What a potassium transporter surface asks of a binder

What should a binder do with an arginine that stands beside a row of leucines and valines, charged on one side and greasy on the other? That residue is the landmark of this site, on a potassium transporter from Halobacteriales (the sequence may be one domain of it). The binder is a small helical protein of 65 residues. No measured affinities back what follows: structures and binding outcomes alike are computed.

Target sequence: MTLRTRLEGALAGSSAPSLLVVTDSYVGSTLVADFESVADVGLVTDSERVAERAPDGVRTDVGDLTTPRTLAVGAEATVAVVALGRDRQALLVTQLLRTQFDVGAVVVLLDDPERHDVVDDVATHVVCGSSCLSGELGDALEQALPEPSESHS

Starting design: SFRLRKGMTLDEYLREGARRMKRMGYEAEEVFEYFLRLFRDYPPEERYRLKKRMAEIIPEVYKEL

Predicted starting complex, target first:
Amino acid sequence: MTLRTRLEGALAGSSAPSLLVVTDSYVGSTLVADFESVADVGLVTDSERVAERAPDGVRTDVGDLTTPRTLAVGAEATVAVVALGRDRQALLVTQLLRTQFDVGAVVVLLDDPERHDVVDDVATHVVCGSSCLSGELGDALEQALPEPSESHS
Amino acid sequence: SFRLRKGMTLDEYLREGARRMKRMGYEAEEVFEYFLRLFRDYPPEERYRLKKRMAEIIPEVYKEL
């Protein structure tokens, strides 16, 4: 809600995307769908499948994510989300966004928590997807386990 | 076009980038190719200087403990 309100305010008078999502997965396409009605959202992906799921109102570009030309659509974005399945690729994209395009806020999805400090060096926010998912799976497992029964004689 | 952060020299940019990429498991050769791709649209004179700095900096980074 707070992000939606801030993005709505930032859209006034801007011709560039306010939110750029760089992704190869449905995590990113889900974020795009969630925010497309309240923000100027751009989507960059290397996956035709992800691009096909993008809402009609979202500018979508498909290409090599490590190439500056592919990312140029988001050069003046207020915030970017890098939601990629490979941490090495996420690092390269984040470096480009922060150092070459000077995007002020970059939220990065990370798989391996051991790599947090490296990615945090260039990202403004890091979300560990493996930690989030393992927590949700653990909760579901606890709900699915049968309650232990005691045999009383 | 490419922009460096305020106050960052080319050497600092290359060294910090190479250190991050090394910690992420990239080989020295991959780091070299990455920076060459990144600067490929720069004038030939600038690309020549880049290659000279990379040839010194990347091996130095890969010798660090």

The arginine is the target's R88. In the starting design the binder's M24, in helix 1, lies against it and against the target's D87, L91, R115 and V118. The binder's Y26, in the loop after that helix, covers R88 and L92, and E30, in helix 2, forms a salt bridge with R88. This design is the first reference. Each variant is compared with the reference of the moment and replaces it only if predicted to bind better.

Is predicted binding to the target preserved, improved, or reduced following R20→L and M24→L, both in helix 1 of the binder?

Result: Reduced, by a large predicted margin. In the reference, R20 hydrogen-bonds to the target's Q95, forms a salt bridge with its D121 and lies along L91, V118 and V122. The variant gets no dependable placement on the target, so there are no new contacts to read. A likely factor is that leucine has no charge to answer D121, though the two substitutions can't be separated. The starting design remains the reference.

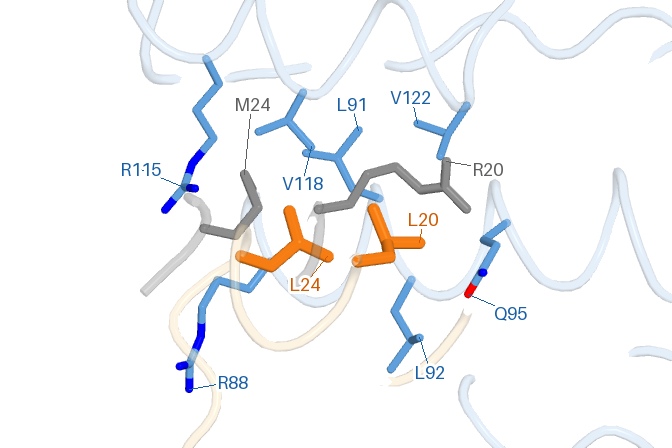
Close-up of R20→L and M24→L, old side chains gray and new ones orange, with the target's R88, L91, L92, Q95, R115, V118 and V122 in blue. The close-ups each come from a single predicted structure, whose polar contacts are dashed; the text follows the consensus of the predictions, so the two can differ.

Tighter or looser predicted binding after R3→D, R20→K, M24→N and R40→H?

Result: Looser, again by a large margin. R3 only grazes the target's T99 and Q100, and R40 sits near its R69, positive beside positive. The helix 1 positions do more: R20 holds Q95 and D121, and M24 covers L91 and V118. No reliable pose emerges for the variant. Lysine keeps the charge at 20, but asparagine puts a polar group against nonpolar neighbors at 24, which probably suits them poorly. The reference stands.

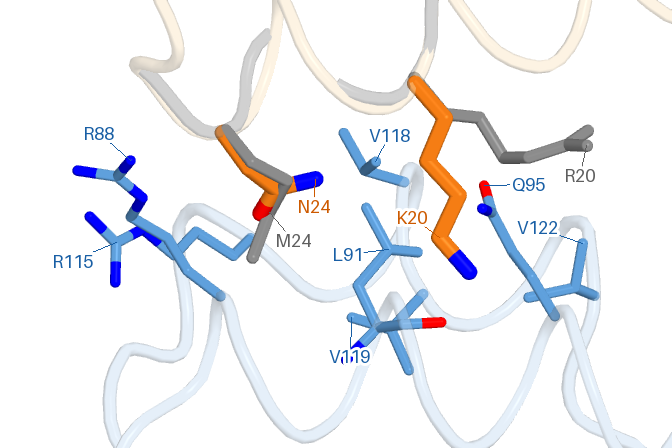
Close-up of R20→K and M24→N, the variant laid onto the earlier design's pose, with the target's R88, L91, Q95, R115, V118, V119 and V122.

Is complex formation with the target predicted to be favoured or disfavoured by K6→S, M24→F, Y26→F and L38→V?

Result: Favoured, strongly. F24 keeps every contact of M24, adds the target's L110 and V119, and gains a hydrogen bond from its backbone to R115. F26 still covers R88 and L92 but gives up the tyrosine's hydrogen bond to the backbone of R88. In helix 2, V38 keeps L96 and loses P68. Position 6 has no steady contact either way. The larger nonpolar ring at 24 plausibly helps, but four changes share the credit. All four carry forward into the new reference.

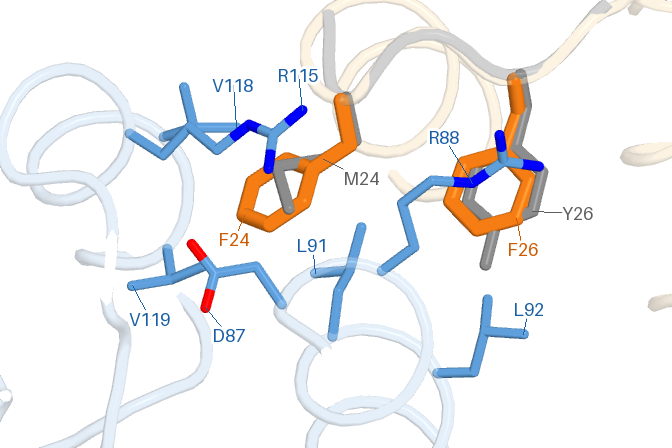
Close-up of M24→F and Y26→F, with the target's D87, R88, L91, L92, R115, V118 and V119.

Is the pair F2→Y and F26→D expected to increase the affinity of the binder for the target?

Result: No; a large decrease is expected. This one deserves a pause, because D26 does form a salt bridge with the target's R88. What it loses is L92, which F26 covered. F24 also lets go of L110 and V118, and Y2 loses a faint contact with Q100. The inference is that a charged group, even one paired with R88, does not replace a nonpolar ring beside L92. The reference is unchanged.

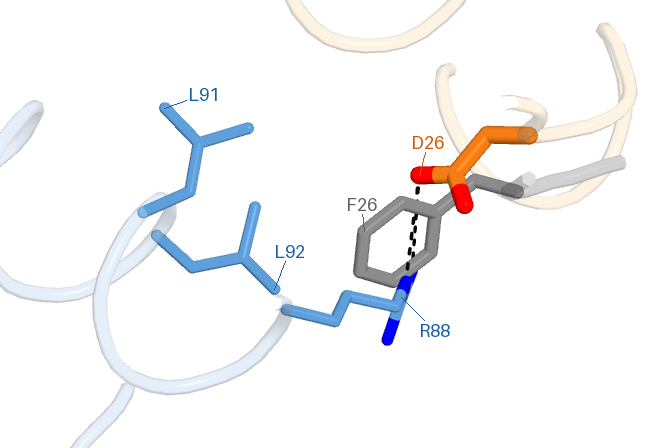
Close-up of F26→D, with the target's R88, L91 and L92.

If the binder carried L4→A, R5→V, F26→L and E30→K, would its predicted binding to the target get stronger?

Result: No, it would weaken instead, and by a lot. In the reference, E30 pairs with the target's R88, F26 covers R88 and L92, R5 lies near R98, and L4 just reaches T99. The variant finds no trustworthy pose. Lysine at 30 would set positive against positive at R88, a probable contributor, but the other three changes may matter as well. The reference stays.

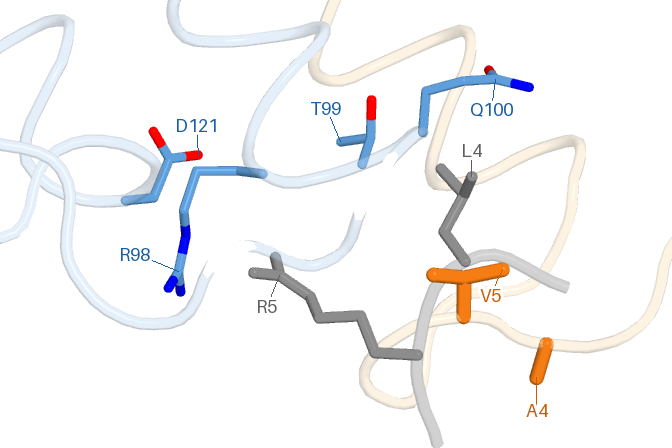
Close-up of L4→A and R5→V, the variant laid onto the earlier design's pose, with the target's R98, T99, Q100 and D121.

Is predicted binding preserved, improved, or reduced following R20→K, R23→Q, F24→Y and R40→Q?

Result: Reduced, by a large margin. R23, in helix 1, forms a salt bridge with the target's D117 and lies on V118; R20 holds Q95 and D121; F24 fills the space among L91, L110, V118 and V119. None of this can be followed into the variant, whose placement is unreliable. Glutamine at 23 has no charge for D117, which may be part of the cause. The blame can't be divided further, and the reference holds.

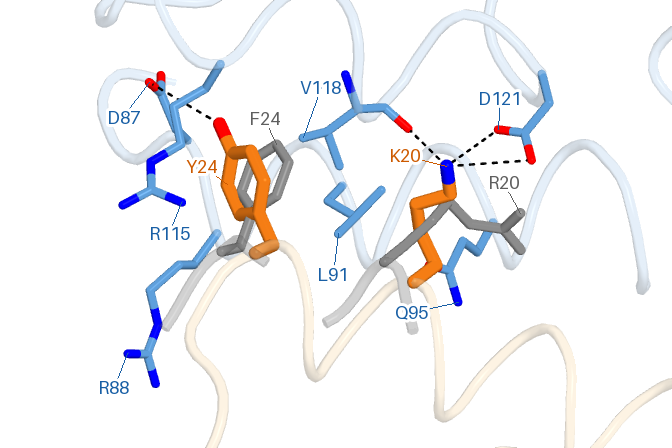
Close-up of R20→K and F24→Y, with the target's D87, R88, L91, Q95, R115, V118 and D121.

Tighter or looser predicted binding after Y13→L and F24→W, both in helix 1?

Result: Looser, by a clear but not extreme step. W24 gains the target's Q95 and V122 and a hydrogen bond to the backbone of V118, but loses D87, R88, L110 and R115. R20 drops its contacts with L91 and V118. L13 only skims T99 and Q100, where Y13 rested firmly on T99. Tryptophan's greater bulk probably keeps it from sitting as phenylalanine does. The reference is kept.

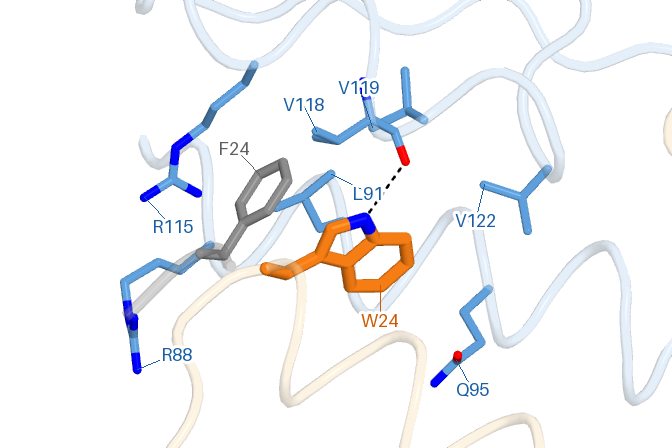
Close-up of F24→W, with the target's R88, L91, Q95, R115, V118, V119 and V122.

Is complex formation predicted to be favoured or disfavoured by R23→K, F24→L, Y34→F and D41→N?

Result: Disfavoured, plainly. L24 still meets the target's R88, L91, R115 and V118, but loses D87, L110, V119 and the backbone hydrogen bond to R115. K23 stays on V118 without the salt bridge to D117. F34, in helix 2, gains L96 but gives up the tyrosine's hydrogen bond to the backbone of L92. N41 loses a slight contact with R69. Leucine's smaller size probably leaves the space at 24 less well filled. The reference remains.

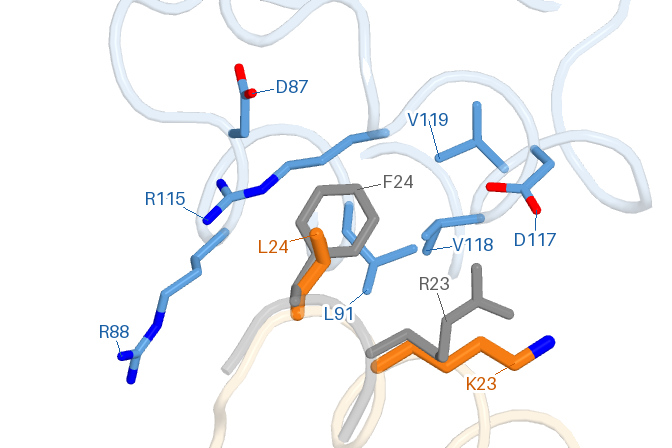
Close-up of R23→K and F24→L, with the target's D87, R88, L91, R115, D117, V118 and V119.

Is the pair F26→K and Y34→I expected to increase the affinity of the binder for the target?

Result: No; a large decrease is expected. F26 covers the target's R88 and L92, while Y34 lies on L92 and hydrogen-bonds to its backbone. The variant yields no dependable pose. K26 would bring a positive charge up to R88, a likely source of trouble, though the loss of Y34 could add to it. The reference stands.

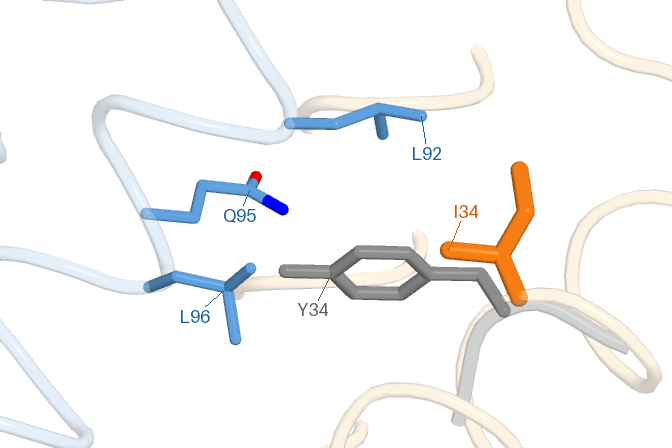
Close-up of Y34→I, the variant laid onto the earlier design's pose, with the target's L92, Q95 and L96.

If the binder carried L4→F, G17→N, Y34→N and R40→Q, would its predicted binding get stronger?

Result: Yes, it would get stronger, by a clear step. In helix 1, N17 hydrogen-bonds to the target's Q95 and rests on it, where G17 had little to offer. Q40 removes a positive charge from beside R69 and lightly meets T67 and R69. F4 grazes T99 and Q100. At 34 contact is actually lost: N34 only skims L92. The polar match between N17 and Q95 is a reasonable explanation, not an isolated one. All four substitutions join the reference.

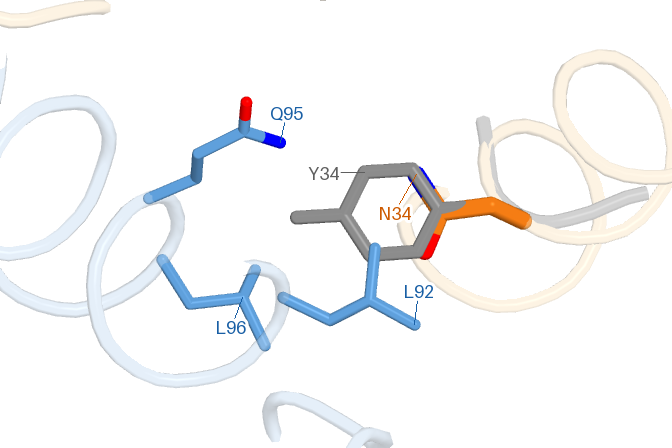
Close-up of Y34→N, with the target's L92, Q95 and L96.

Is predicted binding preserved, improved, or reduced following F4→T, N17→Q, V38→I and Q40→H?

Result: Reduced, clearly. I38 keeps the target's P68 and L96 and adds Q100, and Y13 gains a hydrogen bond to Q100. Against that, Q17 only grazes Q95 and T99, H40 touches nothing steadily, and R37, in helix 2, loses its packing on T66 and its hydrogen bond to that residue's backbone. Glutamine has the same amide as asparagine on a longer chain, so length may matter at 17. The reference is unchanged.

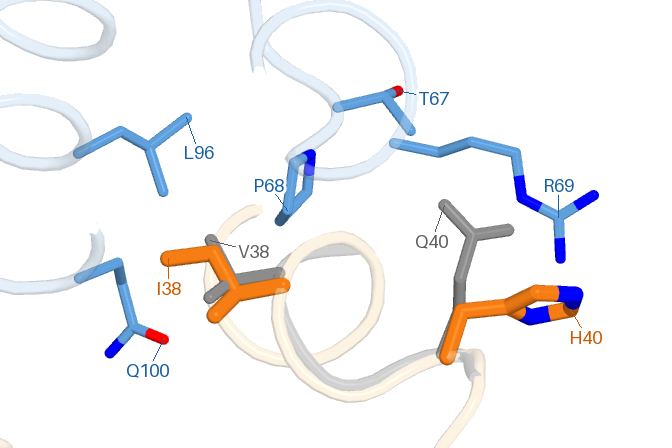
Close-up of V38→I and Q40→H, with the target's T67, P68, R69, L96 and Q100.

Tighter or looser predicted binding after F4→H, G25→Q, F26→D and D41→I?

Result: Looser, by a large margin. In the reference, D41 forms a salt bridge with the target's R69, and F26 covers R88 and L92. The variant has no reliable placement. Isoleucine cannot pair with R69, a plausible loss, and aspartate returns at 26, where it also accompanied a large drop before. The reference stays.

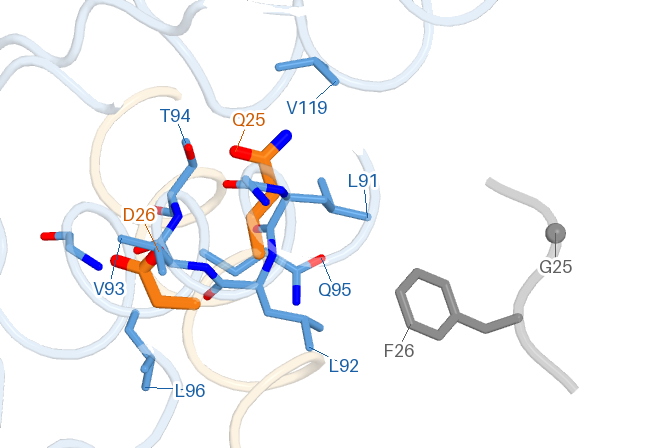
Close-up of G25→Q and F26→D, the variant laid onto the earlier design's pose, with the target's A90, L91, L92, V93, T94, Q95, L96, L97 and V119.

Is complex formation predicted to be favoured or disfavoured by F4→M, R5→G, F24→P and R37→L?

Result: Disfavoured, strongly. The binder is modelled in a different place, and none of the four new residues keeps steady contact with the target. Gone are F24's contacts around L91, R115 and V118, and R37's hydrogen bonds to T66. Proline is smaller than phenylalanine and has no aromatic ring, which may help explain the shift. The reference holds.

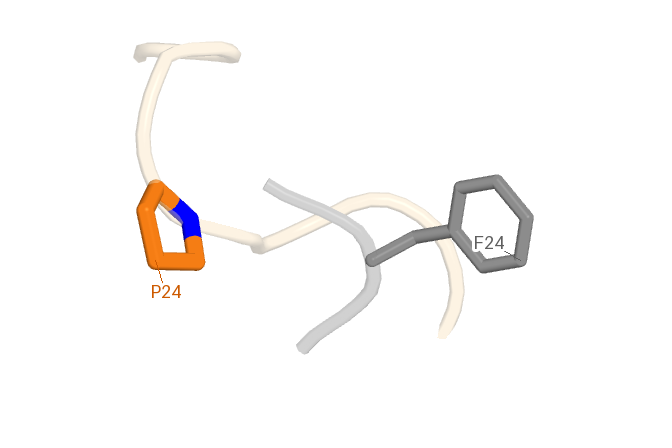
Close-up of F24→P, the old binder laid onto the new pose, with no target residue near enough to be drawn.

Is the set N17→H, R23→K, R37→K and V38→A expected to increase the affinity of the binder for the target?

Result: No; no real change is expected. H17 stays on the target's Q95 but loses the hydrogen bond. K23 keeps V118. K37 keeps a hydrogen bond to T66 and adds a salt bridge with D64. A38 gives up P68 and L96, while its backbone bonds to Q100. Gains and losses seem to offset, perhaps because lysine preserves the positive charge at 37. None of the four is carried forward.

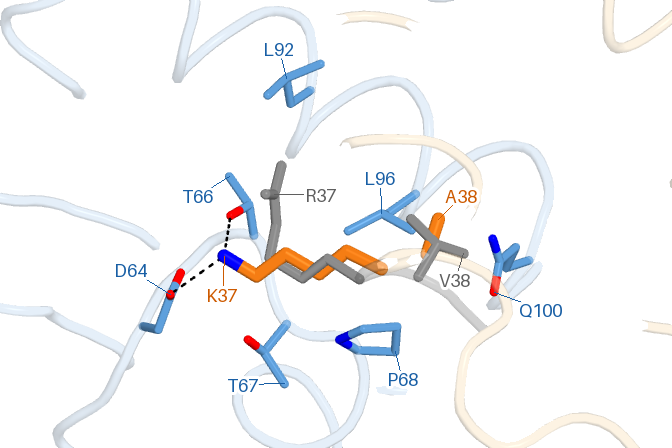
Close-up of R37→K and V38→A, with the target's D64, T66, T67, P68, L92, L96 and Q100.

If the binder carried R3→K and Y13→F, would its predicted binding get stronger?

Result: Yes, clearly stronger. F13 keeps the target's T99 and adds Q100, and K3 grazes Q100. Nearby, M8 now rests on T99, F26 reaches L91, and N17 moves its hydrogen bond from Q95 to T99. F24 loses V119. The less polar ring at 13 may suit this edge better, but K3 came with it. Both substitutions enter the reference.

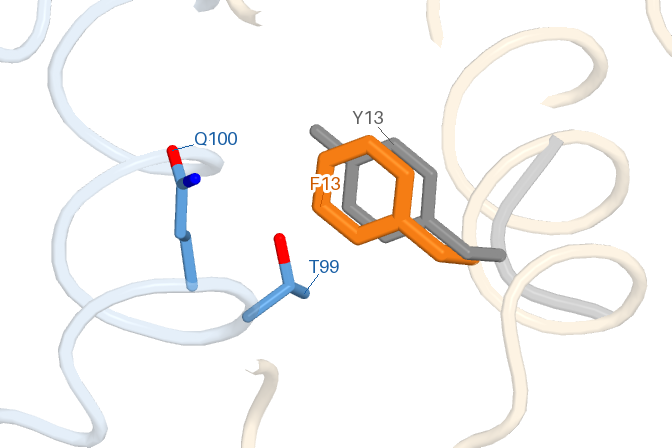
Close-up of Y13→F, with the target's T99 and Q100.

Is predicted binding preserved, improved, or reduced following R5→A, E16→K, F24→H and F26→I?

Result: Reduced, by a large margin. R5 lies on the target's T99 and D102, its backbone bonded to that of T99; E16 sits near D121, negative beside negative; F24 and F26 cover the R88 and L91 region. No dependable pose is found. K16 would bring a charge opposite to D121's, yet the set fails as a whole. Histidine is more polar than phenylalanine, a likely handicap beside L91 and V118.

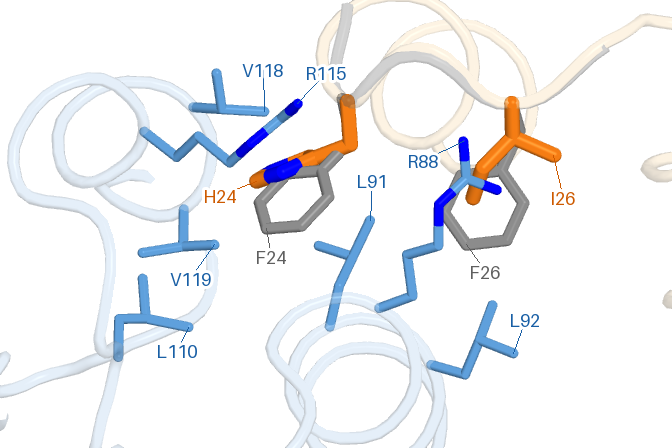
Close-up of F24→H and F26→I, the variant laid onto the earlier design's pose, with the target's R88, L91, L92, L110, R115, V118 and V119.

The best design overall is therefore the reference that gained R3→K and Y13→F, predicted to bind far better than the starting design.

Final design: SFKFRSGMTLDEFLRENARRMKRFGFEAEEVFENFLRVFQDYPPEERYRLKKRMAEIIPEVYKEL

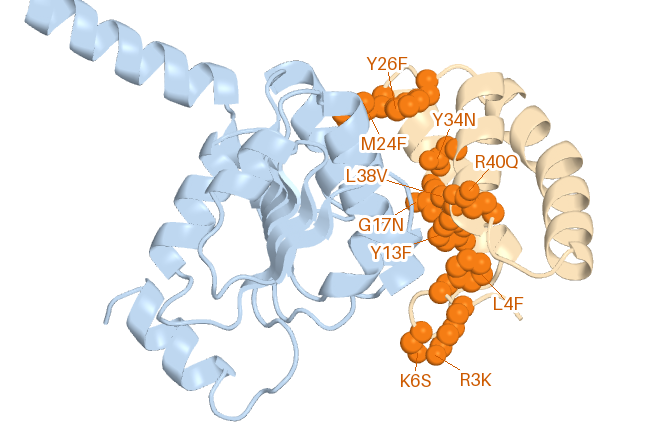
The whole final complex, target pale blue and binder pale orange, with side chains that differ from the start as orange spheres.

What, then, does this target want from a binder? The predictions favor a nonpolar aromatic center with charges placed around it. At 24, phenylalanine belongs to the best designs; leucine, tryptophan, tyrosine, histidine, asparagine and proline all appear in weaker sets. At 26, an aromatic ring over R88 and L92 is favored, and aspartate, lysine, leucine and isoleucine all accompany large drops. None of these was tested alone, so the pattern is suggestive rather than proven.

Around that center, keep arginine at 20 for Q95 and D121, a positive residue at 23 near D117 and V118, and glutamate at 30 for R88. Keep a positive residue at 37 for T66, where lysine is tolerated, and aspartate at 41 for R69. At 13, phenylalanine looks better than leucine against T99 and Q100. At 17, a short polar side chain such as asparagine seems to serve better than glutamine. Position 38 accepts modest nonpolar residues, and 34 can give up its tyrosine, at least in the company of other changes.

Avoid polar or charged groups facing L91, L92 and V118, and positive charges facing R88. Above all, don't count on a new salt bridge to pay for a lost nonpolar contact: at 26, the predictions say it does not.